The target is a thioredoxin-like fold domain-containing protein from Betaproteobacteria.

Target sequence: MSVLLCGAAQANDSKFDKPLEQALASMKADTPVTLVYFSARDCRWCTYWEQGLFRDSAGQKFMKSVASKQVKMVTVKKQSLSVWHQPDEFPAEVAFVRDARLRDGRITDLKGYPWFSLYVGQTLVADSFEWDKDMLPAIEKVAARKATIK

Starting binder sequence: MKDLSDLNKRIREEGYTEEDVKSAAKVPPKNGEYGIKIVFKDGRILIFYFYMEEDRDFTMNILKEKGFEEEEQ

Every structure and binding outcome here comes from prediction, and none has been measured.

## Variant 1: S5L

S5, in the binder's first helix, hydrogen-bonds to target Q51, and S5L replaces it with a larger, nonpolar side chain. The variant comes out behind the starting design in the prediction, so the start remains the incumbent.

The leucine rests against target T47 and Q51, but its side chain cannot hydrogen-bond, and binder N8 moves its own bond from the side chain of Q51 to the backbone. The added packing probably fails to repay the disturbance to these polar contacts.

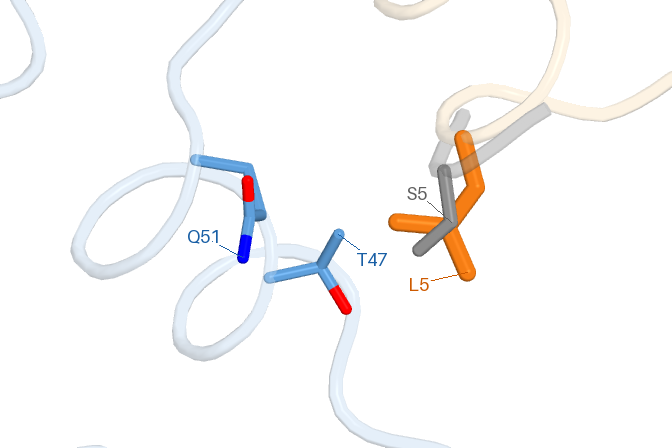
S5L beside target T47 and Q51, with the old side chain in gray, the new one in orange and target residues in blue. These views use one predicted model apiece and draw its polar contacts as dashes; the text follows the consensus of the predictions, so the two can differ.

## Variant 2: L4M and D55T

Binder L4, in helix 1, lies against target T47 and Y48, while binder D55, in helix 2, forms a salt bridge with target R44. With L4M and D55T, predicted affinity is lower, and neither is kept.

Methionine retains the leucine's partners, and threonine touches and hydrogen-bonds to R44. Trading a charge pair for a neutral bond is a plausible cost, though the more flexible methionine could also contribute.

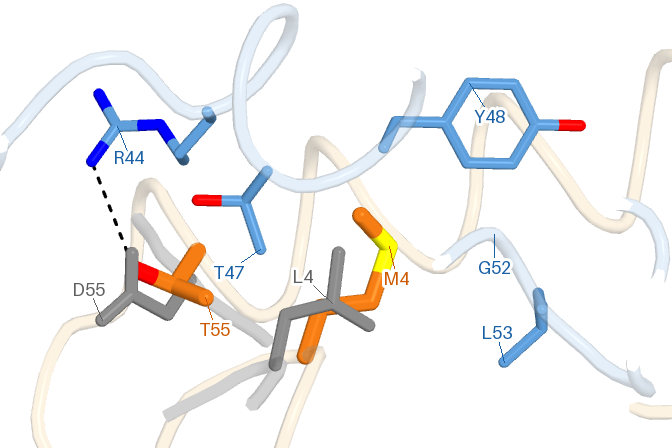
L4M and D55T with target R44, T47, Y48, G52 and L53.

## Variant 3: I11M and E54D

I11M changes a helix 1 residue that contacts target F54, and E54D shortens a helix 2 residue that only grazes target R44. The pair is expected to hurt, and the incumbent stands.

Both new residues keep the old partners. Elsewhere, binder N8 gains a hydrogen bond to the backbone of target F54, while target D56 loses its salt bridge with binder K66 and its unfavorable closeness to binder E18. These mixed changes offer no clear explanation.

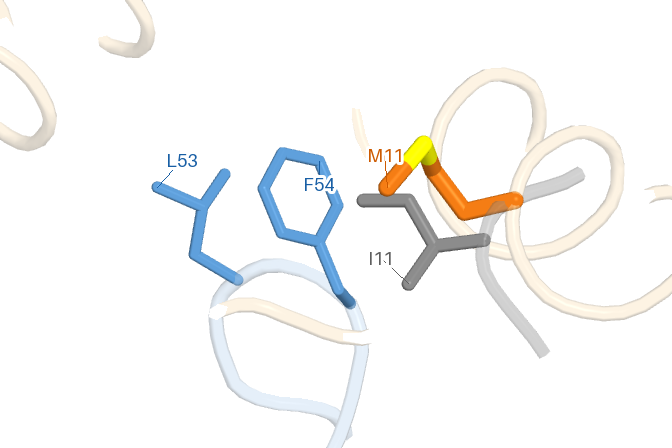
I11M next to target L53 and F54.

## Variant 4: L7K and K66M

L7K puts a charge on helix 1 where leucine meets target L53. K66M removes one from helix 2, where lysine pairs with target D56. Together they are predicted to destabilize the complex severely, and the variant is dropped.

No reliable binding arrangement emerges, so there are no new contacts to read. A lysine beside the nonpolar L53 could be costly, as could the missing salt bridge, and this variant cannot separate the two.

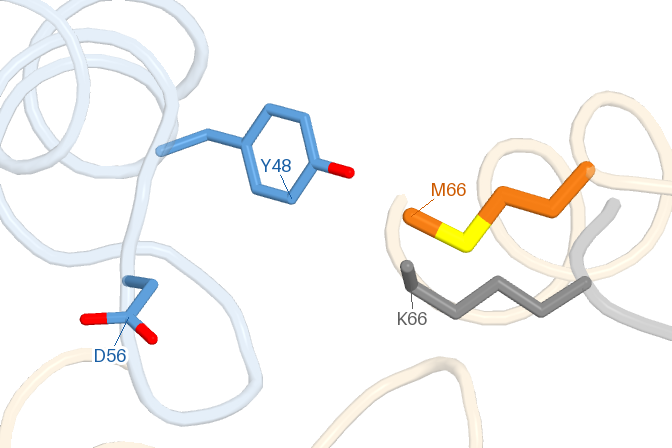
K66M with target Y48 and D56.

## Variant 5: F58Y

Binder F58, in helix 2, nestles against target R44, W45 and Y48. F58Y adds a hydroxyl to its ring. Predicted affinity is far lower, so phenylalanine stays.

The binder can no longer be placed on the target with confidence, and here a single mutation is responsible. The likely inference is that the site lacks room for the hydroxyl, or buries it without a hydrogen-bond partner.

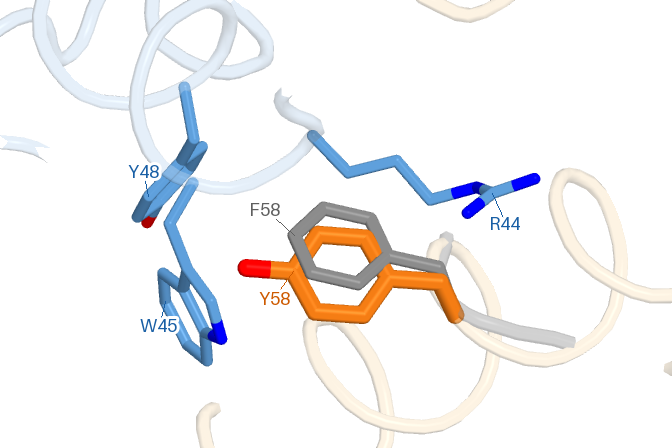
F58Y laid onto the incumbent's pose, with target R44, W45 and Y48.

## Variant 6: Y16H and D55Q

Binder Y16 sits in a loop, touching target F54 and making a backbone hydrogen bond to target R55. Y16H comes with D55Q, which neutralizes the binder's salt-bridge partner for target R44. This variant finishes far behind in the prediction and is set aside.

Its position on the target is uncertain. Losing the charge pair may matter, and so may a more polar ring beside target F54, but neither effect is isolated.

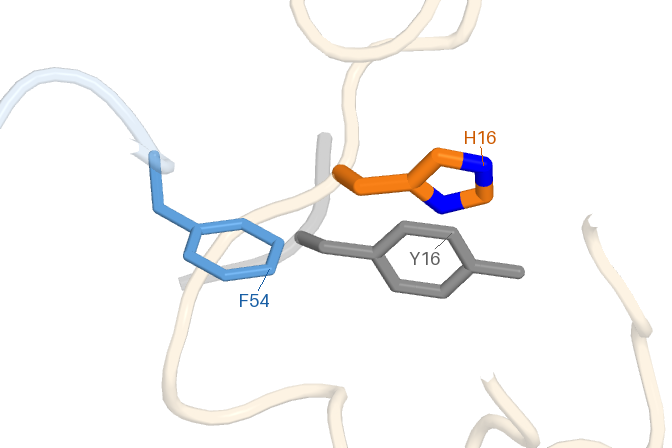
Y16H near target F54.

## Variant 7: I62W

I62W places the largest aromatic side chain in binder helix 2, where isoleucine contacts target W45, Y48 and L53. The mutation is expected to hurt badly and is not carried forward.

The prediction yields no trustworthy pose. Since tryptophan is also hydrophobic, size and shape are the probable trouble: a broad, rigid indole among these target residues may hold the whole helix off the surface.

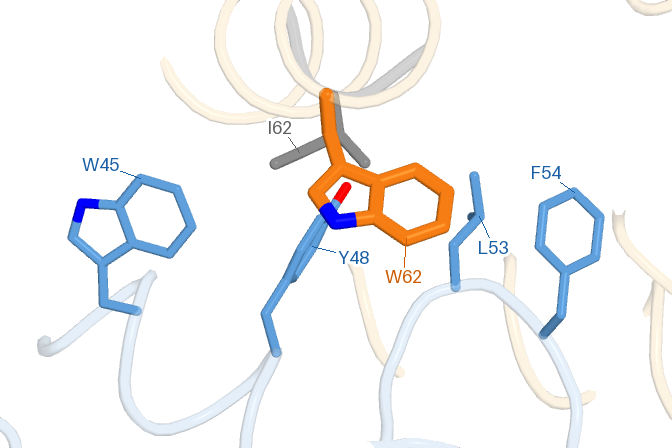
I62W among target W45, Y48, L53 and F54.

## Variant 8: L4K and I38P

L4K adds a charge at the binder's contact with target T47 and Y48. I38P changes a residue in the binder's second strand that reaches target F54. Predicted affinity falls steeply, leaving the incumbent in place.

The modelled complex is too uncertain to interpret. Proline lacks the backbone NH used in strand pairing and may damage the binder's fold, while lysine is a poor substitute for leucine in a nonpolar contact. Either could be enough.

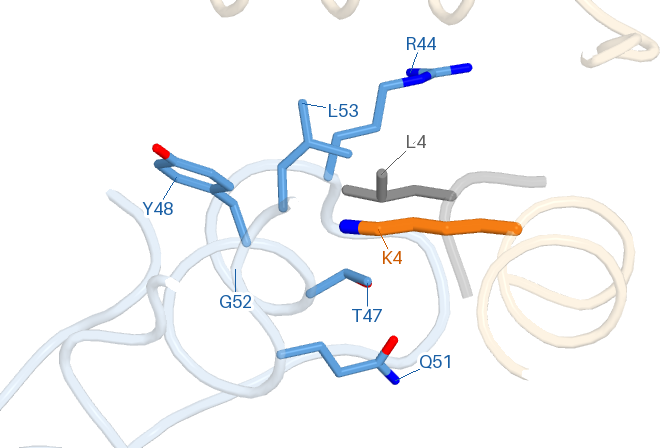
L4K overlaid on the incumbent's pose, with target R44, T47, Y48, Q51, G52 and L53.

## Variant 9: E18Y and D55V

Binder loop residue E18 touches target F54 and lies near the like charge of target D56, and binder D55 pairs with target R44. E18Y and D55V remove both acids. The combination is predicted to destabilize the complex greatly, and both are discarded.

No dependable placement is found. Any relief of repulsion near D56 is apparently outweighed, perhaps by the tyrosine's bulk, the lost salt bridge or valine's poor fit to a helix.

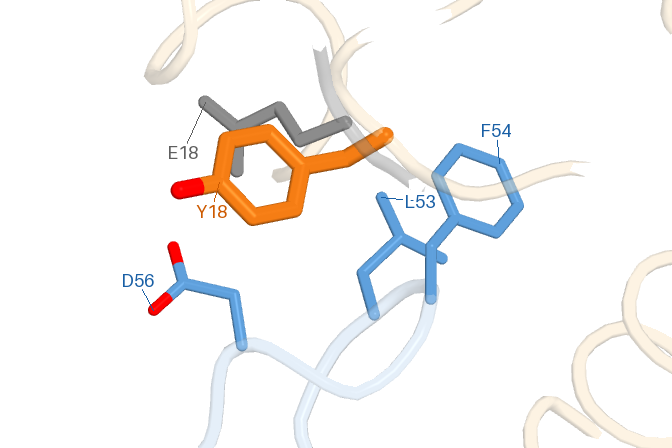
E18Y with target L53, F54 and D56.

## Variant 10: E54M

Binder E54, in helix 2, makes only glancing contact with target R44, and E54M swaps its acid for a nonpolar chain. The variant comes out about level in the prediction, so the incumbent keeps its glutamate.

Methionine now lies against R44. That packing may offset a lost long-range attraction, or the position may simply be too peripheral to matter much.

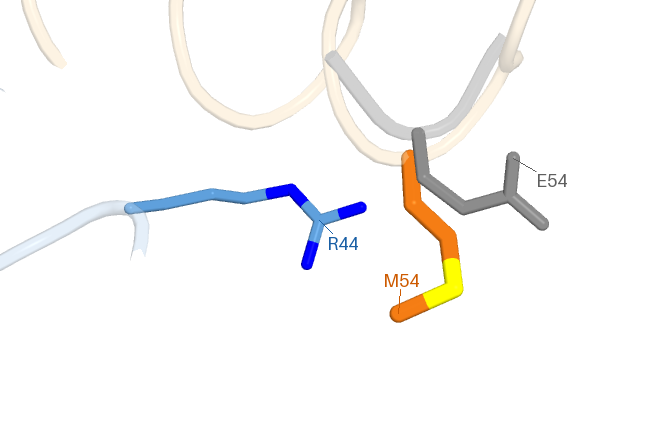
E54M beside target R44.

## Variant 11: L4Y and F58D

L4Y enlarges the binder residue facing target T47 and Y48, and F58D substitutes a short acid for the ring facing target R44, W45 and Y48. The prediction puts this variant far behind, and it is not kept.

There is no credible pose to inspect. Aspartate might attract R44, but it cannot cover the target's aromatic side chains as phenylalanine does. Given the result for F58Y, position 58 is the leading suspect, although L4Y may add to the damage.

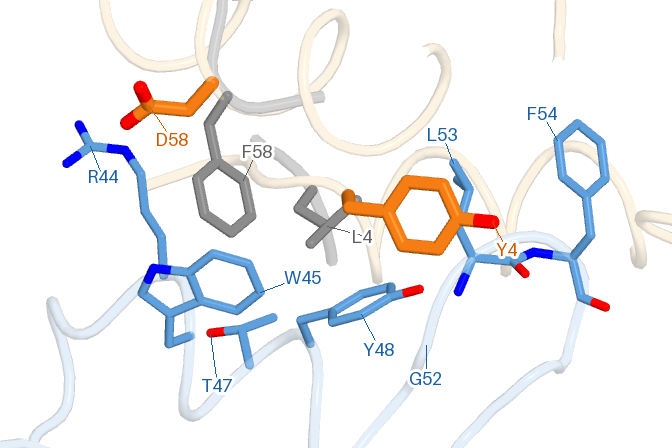
L4Y and F58D laid onto the incumbent's pose, with target residues including R44, W45, T47 and Y48.

## Variant 12: Y16L

Y16L puts a smaller, aliphatic side chain in the binder loop, where tyrosine contacts target F54 and has a backbone hydrogen bond to target R55. Predicted affinity is higher, and this variant becomes the incumbent.

L16 only brushes those two target residues, and binder I62 loses its contact with target W45. The contacts therefore do not explain the gain. Leucine may suit the loop's own conformation better, but that is conjecture.

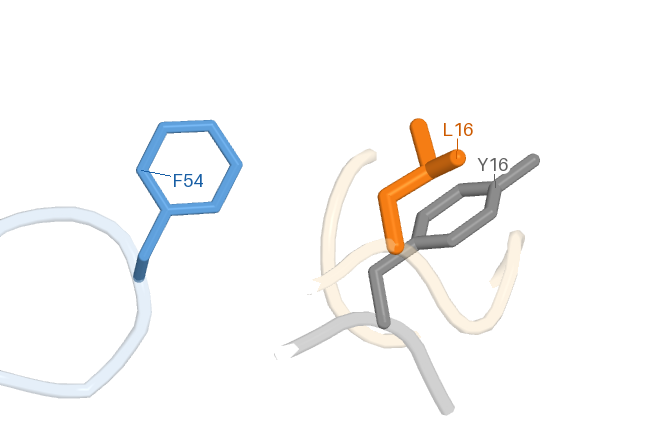
Y16L near target F54.

## Variant 13: E18I and D55E

In the new incumbent, binder E18 still touches target F54 close to target D56, and binder D55 both leans on and forms a salt bridge with target R44. E18I removes the first acid and D55E lengthens the second. These mutations are expected to hurt substantially, and neither is retained.

I18 contacts target F54 and D56 and makes a backbone-to-backbone hydrogen bond with F54, while E55 preserves the interactions with R44. Nothing in these contacts accounts for so large a loss, a reminder that attractive local interactions do not guarantee a better prediction.

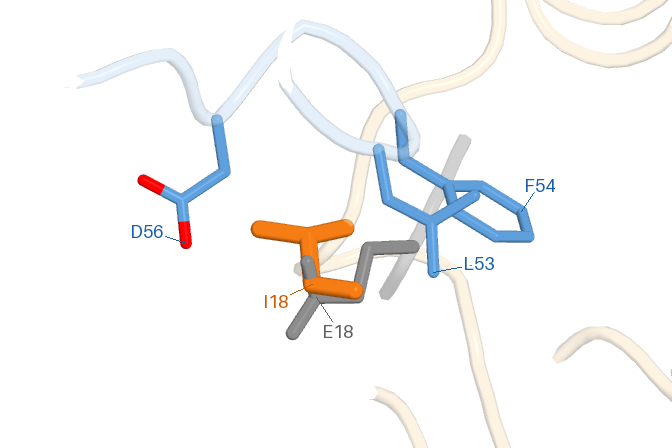
E18I with target L53, F54 and D56.

## Variant 14: V21D and L63Q

Binder V21, in a loop, touches target F54, and binder L63, in helix 2, touches target L53. V21D and L63Q make both polar. The pair is predicted to destabilize the complex, so the incumbent holds.

The binder shifts, with both new side chains against target F54. Binder L4 trades target Y48 for R44, binder T59 and I62 pick up target L53 and W45 respectively, and the salt bridge from binder K66 to target D56 disappears. The rearrangement plausibly reflects the cost of stripping water from polar groups beside a hydrophobic target loop.

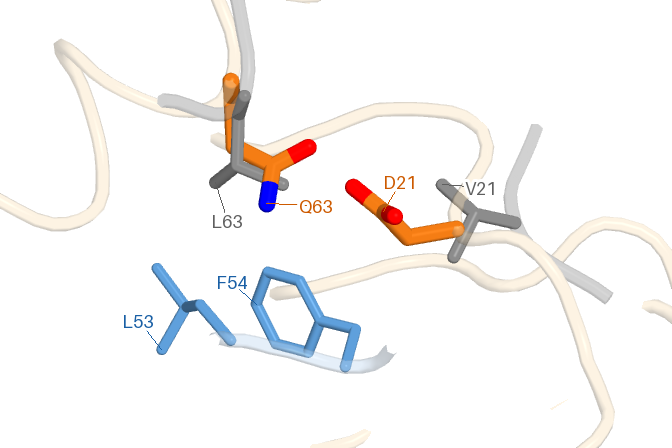
V21D and L63Q around target L53 and F54.

## Variant 15: E18I and F58E

E18I again replaces the binder acid near target F54 and D56, now with F58E at the binder's contact with target R44, W45 and Y48. Predicted affinity is much lower, and the variant is dropped.

The binding geometry is unresolved. The result fits a need for a nonpolar ring at binder position 58, but E18I also appears in the large loss of variant 13, so either mutation could be responsible.

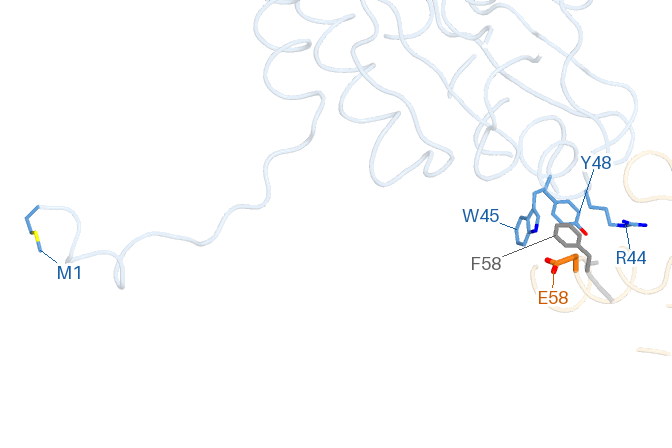
F58E with target M1, R44, W45 and Y48.

## Variant 16: M60F and K66M

M60F and K66M both lie in binder helix 2. M60 has no consistent contact with the target, whereas K66 forms the salt bridge with target D56. The variant comes out ahead in the prediction, and both mutations join Y16L in the incumbent.

F60 likewise makes no lasting target contact, and M66 settles against target R55. Binder E18 exchanges its closeness to target D56 for packing and a salt bridge with R55, and binder L4 reaches target L53. Removing the lysine may let R55 approach and pair with E18, while F60 could act through the binder's fold. Neither earns the credit alone. Because K66M is tolerated here, L7K becomes the likelier cause of the loss in variant 4.

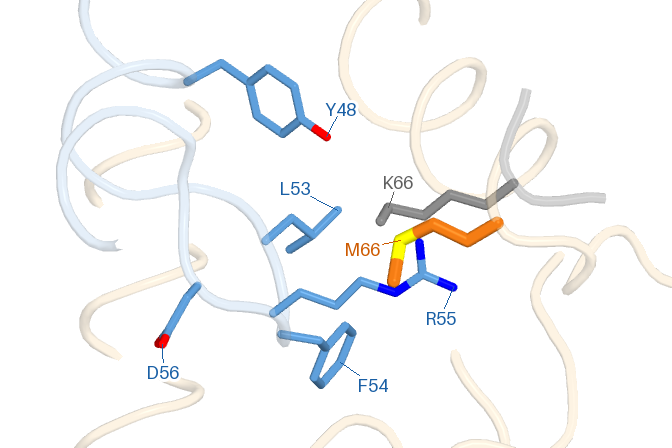
K66M among target Y48, L53, F54, R55 and D56.

## Variant 17: L7F and T17K

Binder L7 by now only skims target L53, and binder loop residue T17 has similarly faint contact with target F54. The mutations are L7F and T17K. They are predicted to stabilize the complex, and both are carried forward.

F7 makes full contact with target L53, while K17 remains marginal. Target F54 gains binder M66 as a neighbor and loses binder I38 and F40. A larger hydrophobic side chain closing the gap to L53 is a reasonable explanation, consistent with the poor showing of the L7K variant, though a contribution from T17K cannot be excluded.

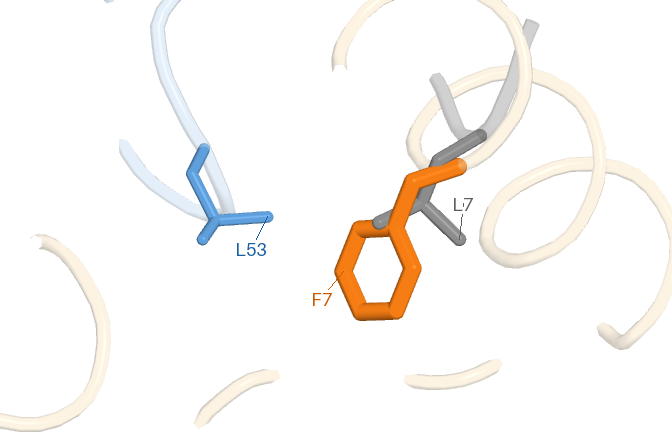
L7F beside target L53.

## Variant 18: K17G and D55G

K17G and D55G strip the side chains from the binder's slight contact with target F54 and its salt bridge with target R44. The variant trails the incumbent in the prediction and is not adopted.

G17 hardly meets F54, and G55 hardly meets R44. Binder D3 takes over the salt bridge with R44, while binder L4 loses target L53. The substitute charge pair apparently does not make up the difference, and glycine may also loosen both the loop and helix 2.

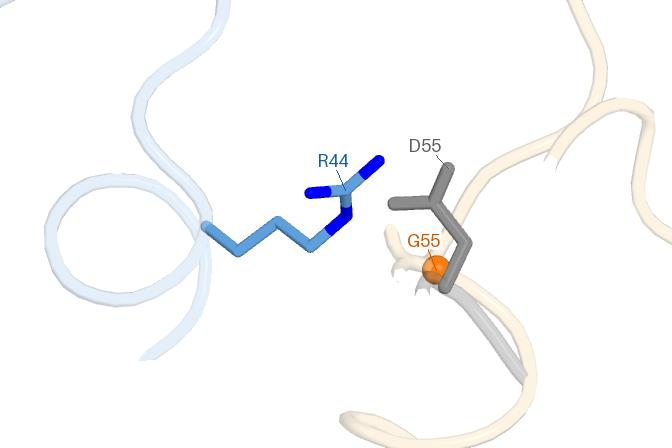
D55G near target R44.

## The resulting design

The best design is variant 17, which carries L7F, Y16L, T17K, M60F and K66M. It comes out far ahead of the start in the prediction, and its interface is modelled with confidence.

Final binder sequence: MKDLSDFNKRIREEGLKEEDVKSAAKVPPKNGEYGIKIVFKDGRILIFYFYMEEDRDFTFNILKEMGFEEEEQ

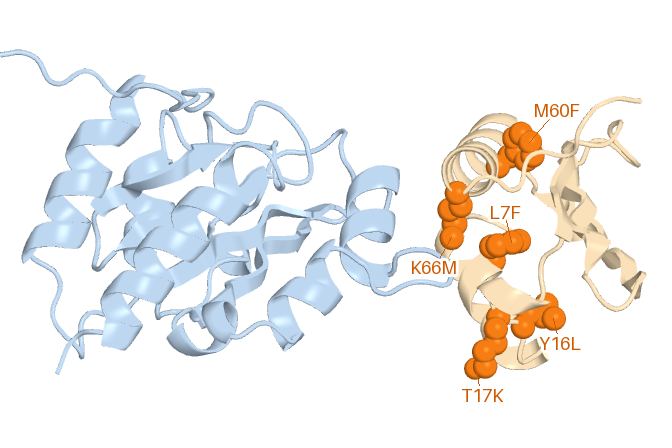
The whole final complex, with the target in pale blue, the binder in pale orange and side chains that differ from the start as orange spheres.

## What this target wants from a binder

The predictions favor closely fitted hydrophobic side chains over the target helix around W45 and Y48. Binder F58 and I62 have the clearest support, since a hydroxyl added to the first or a tryptophan at the second is alone enough to undo the predicted pose. Leucine remains the choice at binder position 4, spanning target T47, Y48 and L53, although its replacements all come paired with other mutations.

Around target loop residues L53 and F54, the favored surface is also nonpolar, built from binder F7, I11, V21, L63 and M66. Leucine is preferred to tyrosine at binder position 16, the only gain traced to a single mutation, despite making little contact. K17 and F60 accompany gains without any demonstrated role of their own.

Polar contacts complete the modelled interface. Binder S5 and N8 hydrogen-bond to target Q51, and N8 also bonds to the backbone of target G52. Binder acids meet the target's arginines, E18 with R55 and D55 with R44. Every variant that replaces D55 falls behind, though none changes it alone. The starting salt bridge to target D56 appears dispensable.

The predictions argue against a polar group at binder position 58, great bulk at 62 and giving up the hydrogen bond at 5 for leucine's packing. On the weaker evidence of paired mutations, they also disfavor lysine at 4 or 7, polar residues at 21 and 63, isoleucine or tyrosine at 18, and proline in the strand at 38.